Smr/MutS family protein: nanobody interface notes

A strand arginine is the most distinctive residue of this site on the target, an Smr/MutS family protein from a Rhodothermales bacterium (the sequence may be one domain of it). With a loop arginine and another strand arginine, it gives the surface a strong positive character, next to a patch of small and apolar strand residues. The binder is a nanobody. Everything here, structures and rankings alike, was computed; no effect has been checked at the bench.

Target sequence: MTRLSPDAPKSVTDDGRTVSIDVHGCSREEALRLIRQCVVLASARARDRVEVIHGIGGVIEQGLRSALSSGGLSGVTGSVTLSGRTVISLPLSGNPDRRRIGVSDLV

Starting nanobody: QVQLQESGGGLVQAGGSLRLSCAASGSTVSLLRVGWYRQAPGKQRELVAVIDGDLTGYADSVKGRFTISRDNAKNTVYLQMDSLRPEDTAVYYCNAQPLGPFGPEYWGQGTQVTVSS

Residues are numbered sequentially along each chain. The three target arginines are Arg49, Arg17 (the loop one) and Arg85. In the starting model, binder Glu105 in CDR3 formed salt bridges with target Arg17 and Arg49, CDR2 lay over target Val80 and Leu82, and framework residues near Leu47 extended the apolar contact. Each candidate below was compared with the baseline, the best design so far, and replaced it only if it was predicted to rank better.

1. p.Val50Ile/p.Tyr58Phe, both in CDR2, was predicted to rank better and became the baseline. Val50 had packed against target Val80 and Leu82; Ile50 kept both and added Val87. Phe58 made the same light contacts as Tyr58, with Ser79, Val80 and Thr81. The larger apolar side chain at 50 probably suited this greasy patch, but the two replacements were not separated.

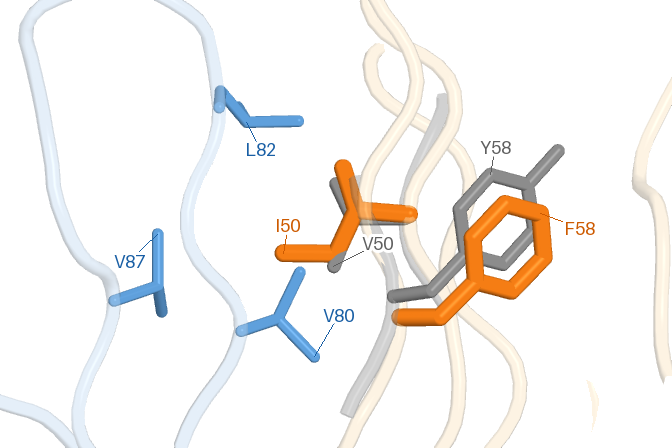
Close-up of p.Val50Ile/p.Tyr58Phe, with the old side chains gray, the new ones orange and target residues Val80, Leu82 and Val87 blue. Only one of the repeated predictions is pictured each time, with dashes for its possible hydrogen bonds; the text counts only contacts that most of the models share.

2. p.Gly57Asp/p.Glu105Gly was predicted to rank far worse, so the baseline stood. Gly57 in CDR2 had lightly touched target Val80, Thr81 and Leu82, while Glu105 paired with Arg17 and Arg49. The model gave no trustworthy pose, so new contacts could not be read. Glycine cannot replace the lost negative charge at 105, a possible reason, though position 57 had changed too.

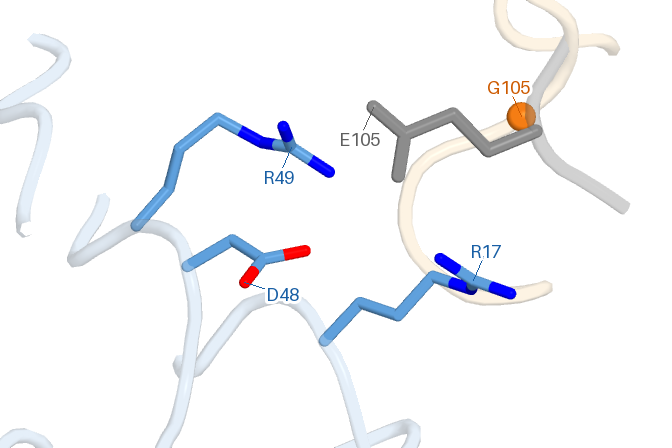
Close-up of p.Glu105Gly, laid onto the earlier design's pose, with target residues Arg17, Asp48 and Arg49.

3. p.Gly57Leu/p.Glu105Asp also came out far worse in the predictions, and the baseline was kept. Asp105 retained the acid on a shorter side chain; Leu57 put bulk where there had been none. Again the placement was too uncertain to show which contacts survived, and the contacts cannot say which replacement mattered.

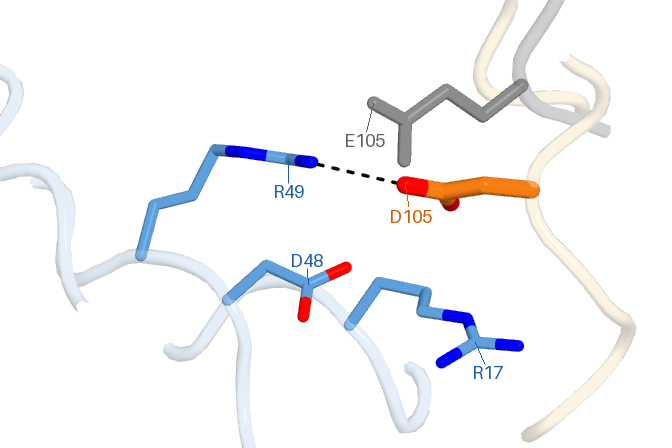
Close-up of p.Glu105Asp, with target residues Arg17, Asp48 and Arg49.

4. p.Gln97Glu/p.Phe102His, both in CDR3, was predicted to rank level with the baseline, which did not change. Gln97 had only grazed target Thr18 and Arg49; Glu97 formed a salt bridge with Arg49. His102 still packed against Asp15, as Phe102 had. Arg49 was already paired with Glu105, so a second acid may have added little.

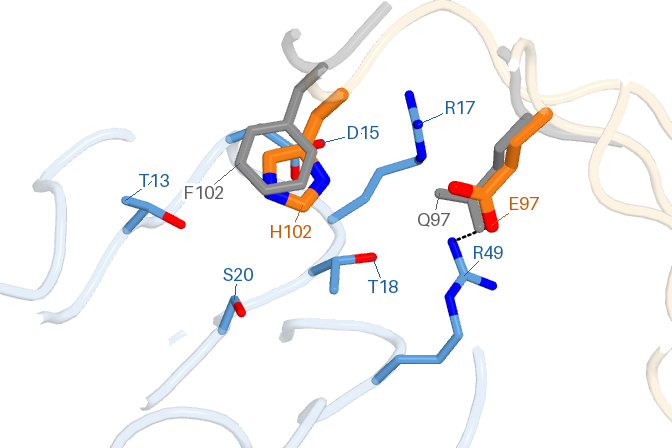
Close-up of p.Gln97Glu/p.Phe102His, with target residues Thr13, Asp15, Arg17, Thr18, Ser20 and Arg49.

5. p.Gly57Lys/p.Ala59Ser fell far below the baseline in the predicted ranking and was not carried forward. Both CDR2 positions had made only slight contact, Gly57 with target Val80, Thr81 and Leu82, Ala59 with Ser79 and Val80. No reliable pose emerged. A long, charged lysine may have fitted poorly beside this largely apolar stretch, but serine at 59 was not tested apart from it.

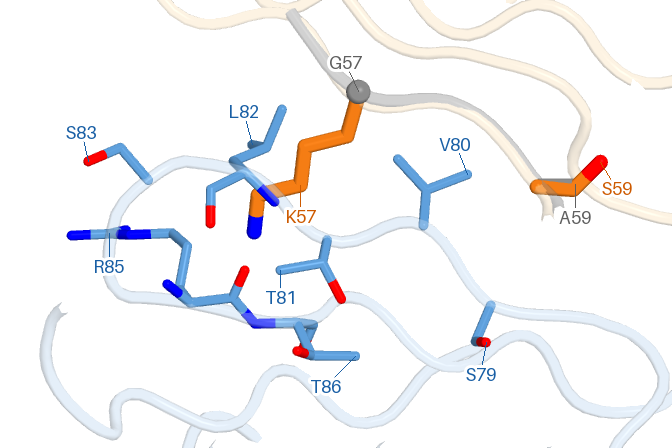
Close-up of p.Gly57Lys/p.Ala59Ser, laid onto the earlier design's pose, with target residues Ser79, Val80, Thr81, Leu82, Ser83, Arg85 and Thr86.

6. p.Gly57Thr/p.Phe102His was another candidate predicted to rank far worse, leaving the baseline in place. The model did not settle on a dependable pose. His102 had ranked level beside a different partner in candidate 4, so suspicion leans towards threonine at 57, where even a modest side chain may have been too much. That remains an inference.

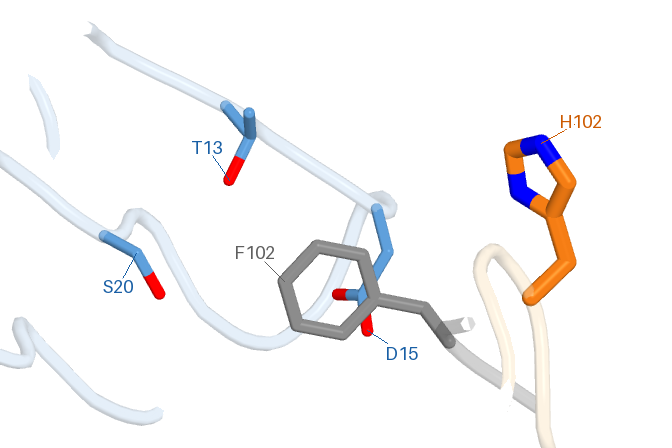
Close-up of p.Phe102His, laid onto the earlier design's pose, with target residues Thr13, Asp15 and Ser20.

7. p.Phe102Tyr, a single replacement, was predicted to make no real difference, and the baseline stayed. Tyr102 packed on target Asp15 just as Phe102 had, while binder Tyr37 lost its hydrogen bond to Arg49. Tyrosine keeps the aromatic ring, which may explain the similar result; its added hydroxyl gained no listed contact.

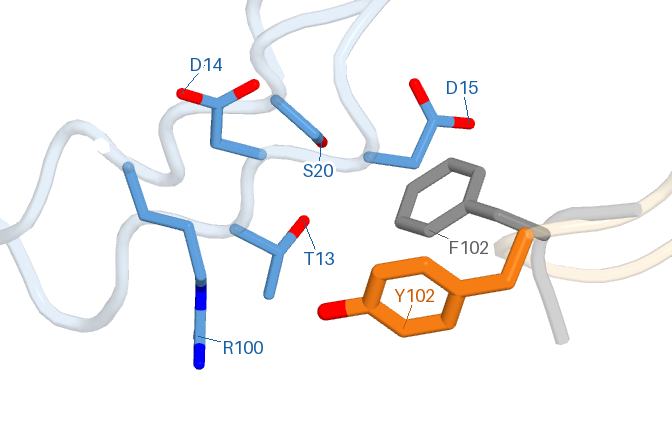
Close-up of p.Phe102Tyr, with target residues Thr13, Asp14, Asp15, Ser20 and Arg100.

8. p.Gly57His/p.Phe102Val ranked far worse by prediction, and the baseline was retained. Valine removed the ring that had packed on target Asp15, and histidine added bulk at 57 over Val80, Thr81 and Leu82. With no pose to rely on, the two effects could not be told apart.

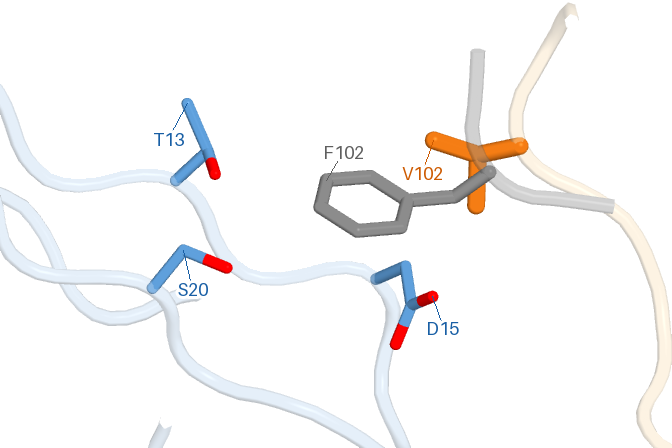
Close-up of p.Phe102Val, laid onto the earlier design's pose, with target residues Thr13, Asp15 and Ser20.

9. p.Asp52Glu, alone in CDR2, was predicted to rank better and became the new baseline. Asp52 had paired with target Arg85 in the starting model, but in the baseline it only brushed Leu82. Glu52 formed a salt bridge with Arg85, probably because its longer side chain reached further. The backbones of Phe102 and Gly103 also gained hydrogen bonds to Asp15 and Arg17 respectively.

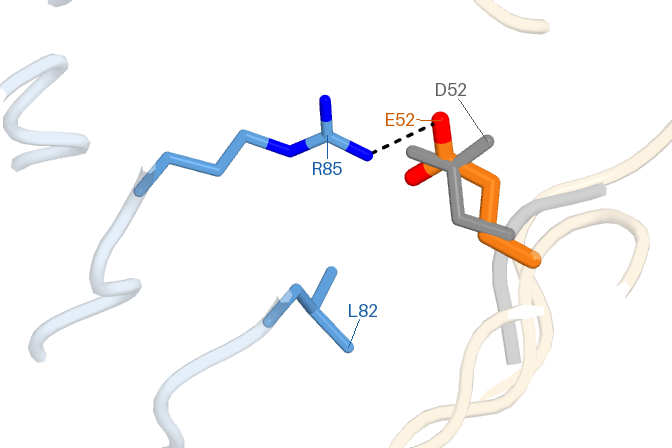
Close-up of p.Asp52Glu, with target residues Leu82 and Arg85.

10. p.Ile50Gly/p.Glu105Asp dropped far below the baseline in the predictions and was set aside. This time the pose was readable. Ile50 had packed on target Val80, Leu82 and Val87; Gly50 merely grazed the first two. Asp105 kept its salt bridge with Arg49 but lost the one with Arg17, and the backbone hydrogen bonds from Phe102 and Gly103 vanished. Gln97 gained a hydrogen bond to Arg49. Lost apolar surface at 50 is a likely contributor, not an isolated cause.

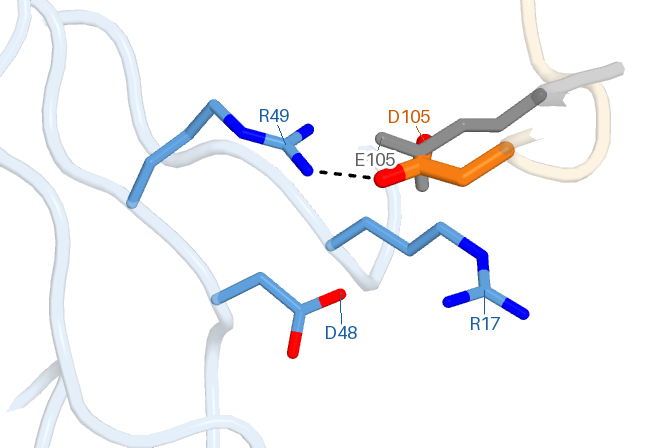
Close-up of p.Glu105Asp, with target residues Arg17, Asp48 and Arg49.

11. p.Glu52Ala/p.Ala59Lys was predicted to rank far worse, and the baseline held. Alanine has no charge with which to pair with target Arg85, as Glu52 had done. Lys59 replaced a small residue that lightly touched Ser79 and Val80. The pose was unreliable, so the damage could not be divided between them.

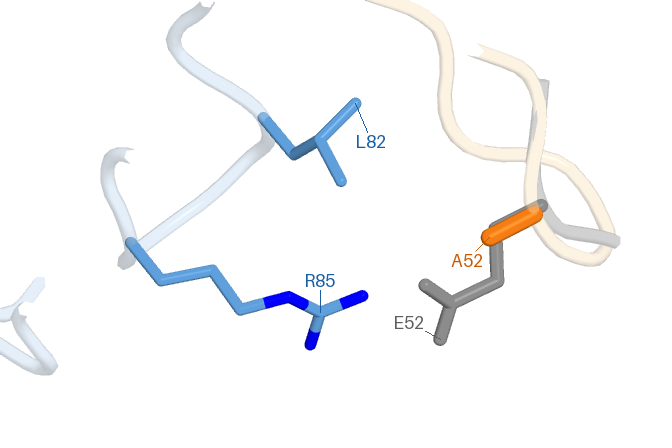
Close-up of p.Glu52Ala, laid onto the earlier design's pose, with target residues Leu82 and Arg85.

12. p.Pro101Val/p.Pro104Val, in CDR3, ranked about even with the baseline by prediction, so nothing was carried forward. Pro101 had packed on target Asp15 and Pro104 had lightly touched Arg17; neither valine held a lasting contact. A backbone hydrogen bond to Asp15 passed from Phe102 to Gly103, which may have partly compensated.

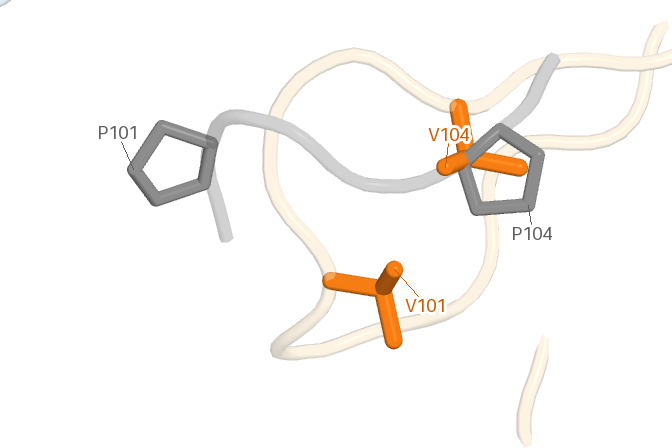
Close-up of p.Pro101Val/p.Pro104Val, with the old binder laid onto the new pose and no target residue close enough to be drawn.

13. p.Gly57Leu/p.Phe58Tyr came out far worse in the predicted ranking, and the baseline remained. Tyr58 restored the starting residue, whereas Leu57 again placed a bulky side chain by target Val80, Thr81 and Leu82. No confident placement was available. Crowding at 57 is a plausible reason, since leucine there had fared just as badly with another partner.

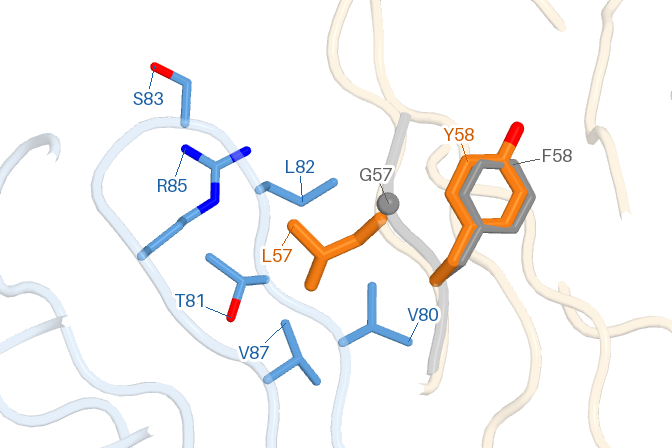
Close-up of p.Gly57Leu/p.Phe58Tyr, laid onto the earlier design's pose, with target residues Val80, Thr81, Leu82, Ser83, Arg85 and Val87.

14. p.Phe58Tyr/p.Phe102Trp was predicted to rank worse, and the baseline was unchanged. Tyr58 still touched target Ser79 and Val80 lightly but no longer Thr81. Trp102 packed on both Asp14 and Asp15, yet its backbone hydrogen bond to Asp15 was gone. The larger ring may have shifted the loop; the contacts do not settle which replacement cost more.

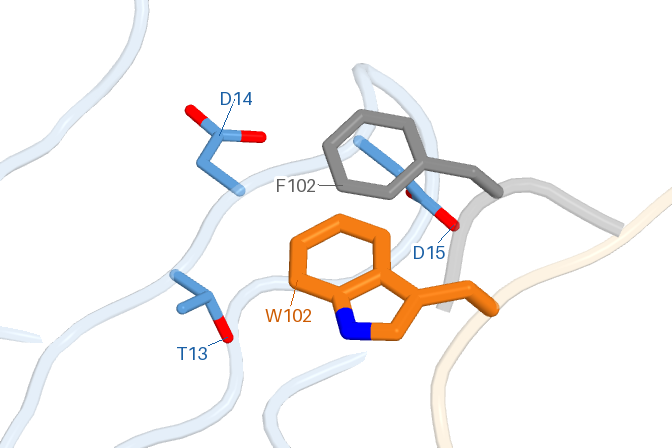
Close-up of p.Phe102Trp, with the old binder laid onto the new pose and target residues Thr13, Asp14 and Asp15.

15. p.Leu55Asp/p.Ala59Asp, both in CDR2, was predicted to rank better and became the baseline. Leu55 had packed on target Ser83; Asp55 packed on Leu82 and Ser83, and its side chain hydrogen-bonded to the Ser83 backbone. The Asp59 side chain did likewise with the Ser79 backbone, where Ala59 had made only slight contact. Framework Leu47 gained a backbone-to-backbone hydrogen bond with Thr77 and packed on Gly78 and Ser79. Polar side chains probably suited the exposed strand backbone, though their shares are unknown.

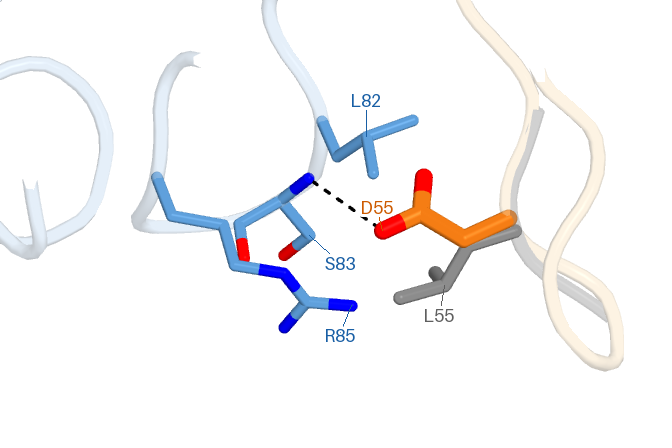
Close-up of p.Leu55Asp, with target residues Leu82, Ser83 and Arg85.

16. p.Gly57Ala/p.Gly103Thr ranked worse by prediction and left the baseline as it was. Ala57 actually packed more firmly on target Val80, Thr81 and Leu82, and Thr103 kept the backbone hydrogen bond to Arg17. Glu105, however, lost its packing on Arg17. These contacts only partly explain the result, and neither replacement was isolated.

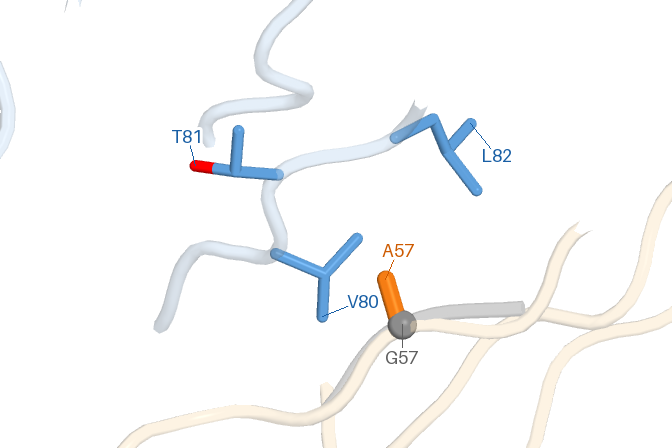
Close-up of p.Gly57Ala, with target residues Val80, Thr81 and Leu82.

17. p.Arg33Ser/p.Glu105Arg was predicted to rank about the same, so the baseline stayed. Arg33 in CDR1 had paired with target Glu51; Ser33 only grazed Arg49. Arg105 lost the salt bridges with Arg17 and Arg49 and now faced like charges there, but it paired with Asp48 and hydrogen-bonded to Thr18. Those new contacts may have offset the losses.

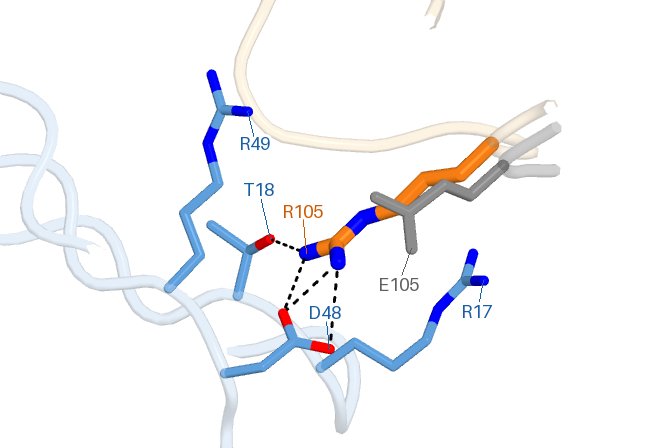
Close-up of p.Glu105Arg, with target residues Arg17, Thr18, Asp48 and Arg49.

18. p.Gly57Asp/p.Phe102Asn was predicted to rank worse, and the baseline was kept. Asp57 packed on target Val80 and Thr81, and its side chain hydrogen-bonded to the Thr81 backbone. Asn102, lacking an aromatic ring, only skimmed Asp15 and lost the backbone hydrogen bond there. That weaker contact may have outweighed the gain at 57, but the pair was not separated.

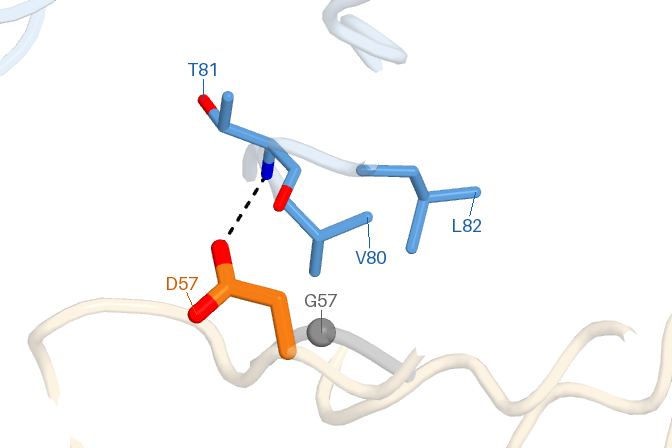
Close-up of p.Gly57Asp, with target residues Val80, Thr81 and Leu82.

The best design overall was candidate 15, which carried p.Val50Ile/p.Asp52Glu/p.Leu55Asp/p.Tyr58Phe/p.Ala59Asp relative to the start and was predicted to rank far better than it.

Final nanobody: QVQLQESGGGLVQAGGSLRLSCAASGSTVSLLRVGWYRQAPGKQRELVAIIEGDDTGFDDSVKGRFTISRDNAKNTVYLQMDSLRPEDTAVYYCNAQPLGPFGPEYWGQGTQVTVSS

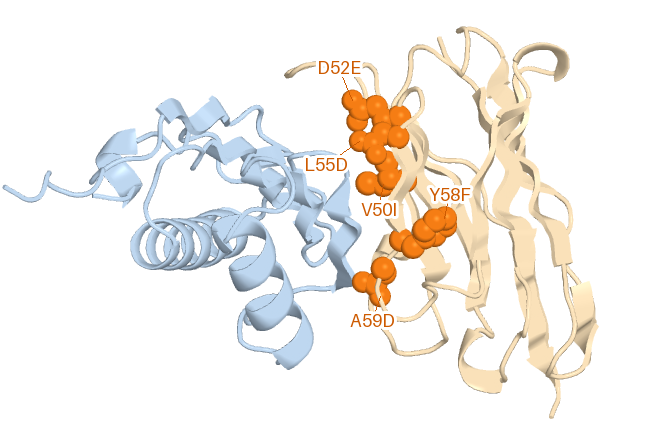
The whole final complex, with the target pale blue, the binder pale orange and the side chains that differ from the start shown as orange spheres.

What this target wants from a binder

The predictions favor a CDR2 that mixes one apolar anchor with well-placed acids. Position 50 wants a branched apolar side chain, ideally isoleucine, against target Val80, Leu82 and Val87. Position 52 wants glutamate, long enough to pair with Arg85; this is the clearest lesson, because that replacement was tested alone. Aspartates at 55 and 59 suit the backbone of Ser83 and Ser79, but they are supported only as a pair. Phenylalanine at 58 is reasonable, though its own effect is unproven.

Position 57 is best left as glycine: every replacement there ranked worse or far worse, always with a partner, and even when contacts increased. In CDR3, phenylalanine or tyrosine at 102 serves the contact with Asp15, and histidine looked tolerable. Glutamate at 105 suits Arg17 and Arg49; shortening or removing it coincided with much poorer rankings, yet arginine there ranked level alongside serine at 33, so an acid is favored rather than proven essential. The framework contacts, including Leu47 against the Thr77 to Val80 strand, are worth preserving, although none was tested directly.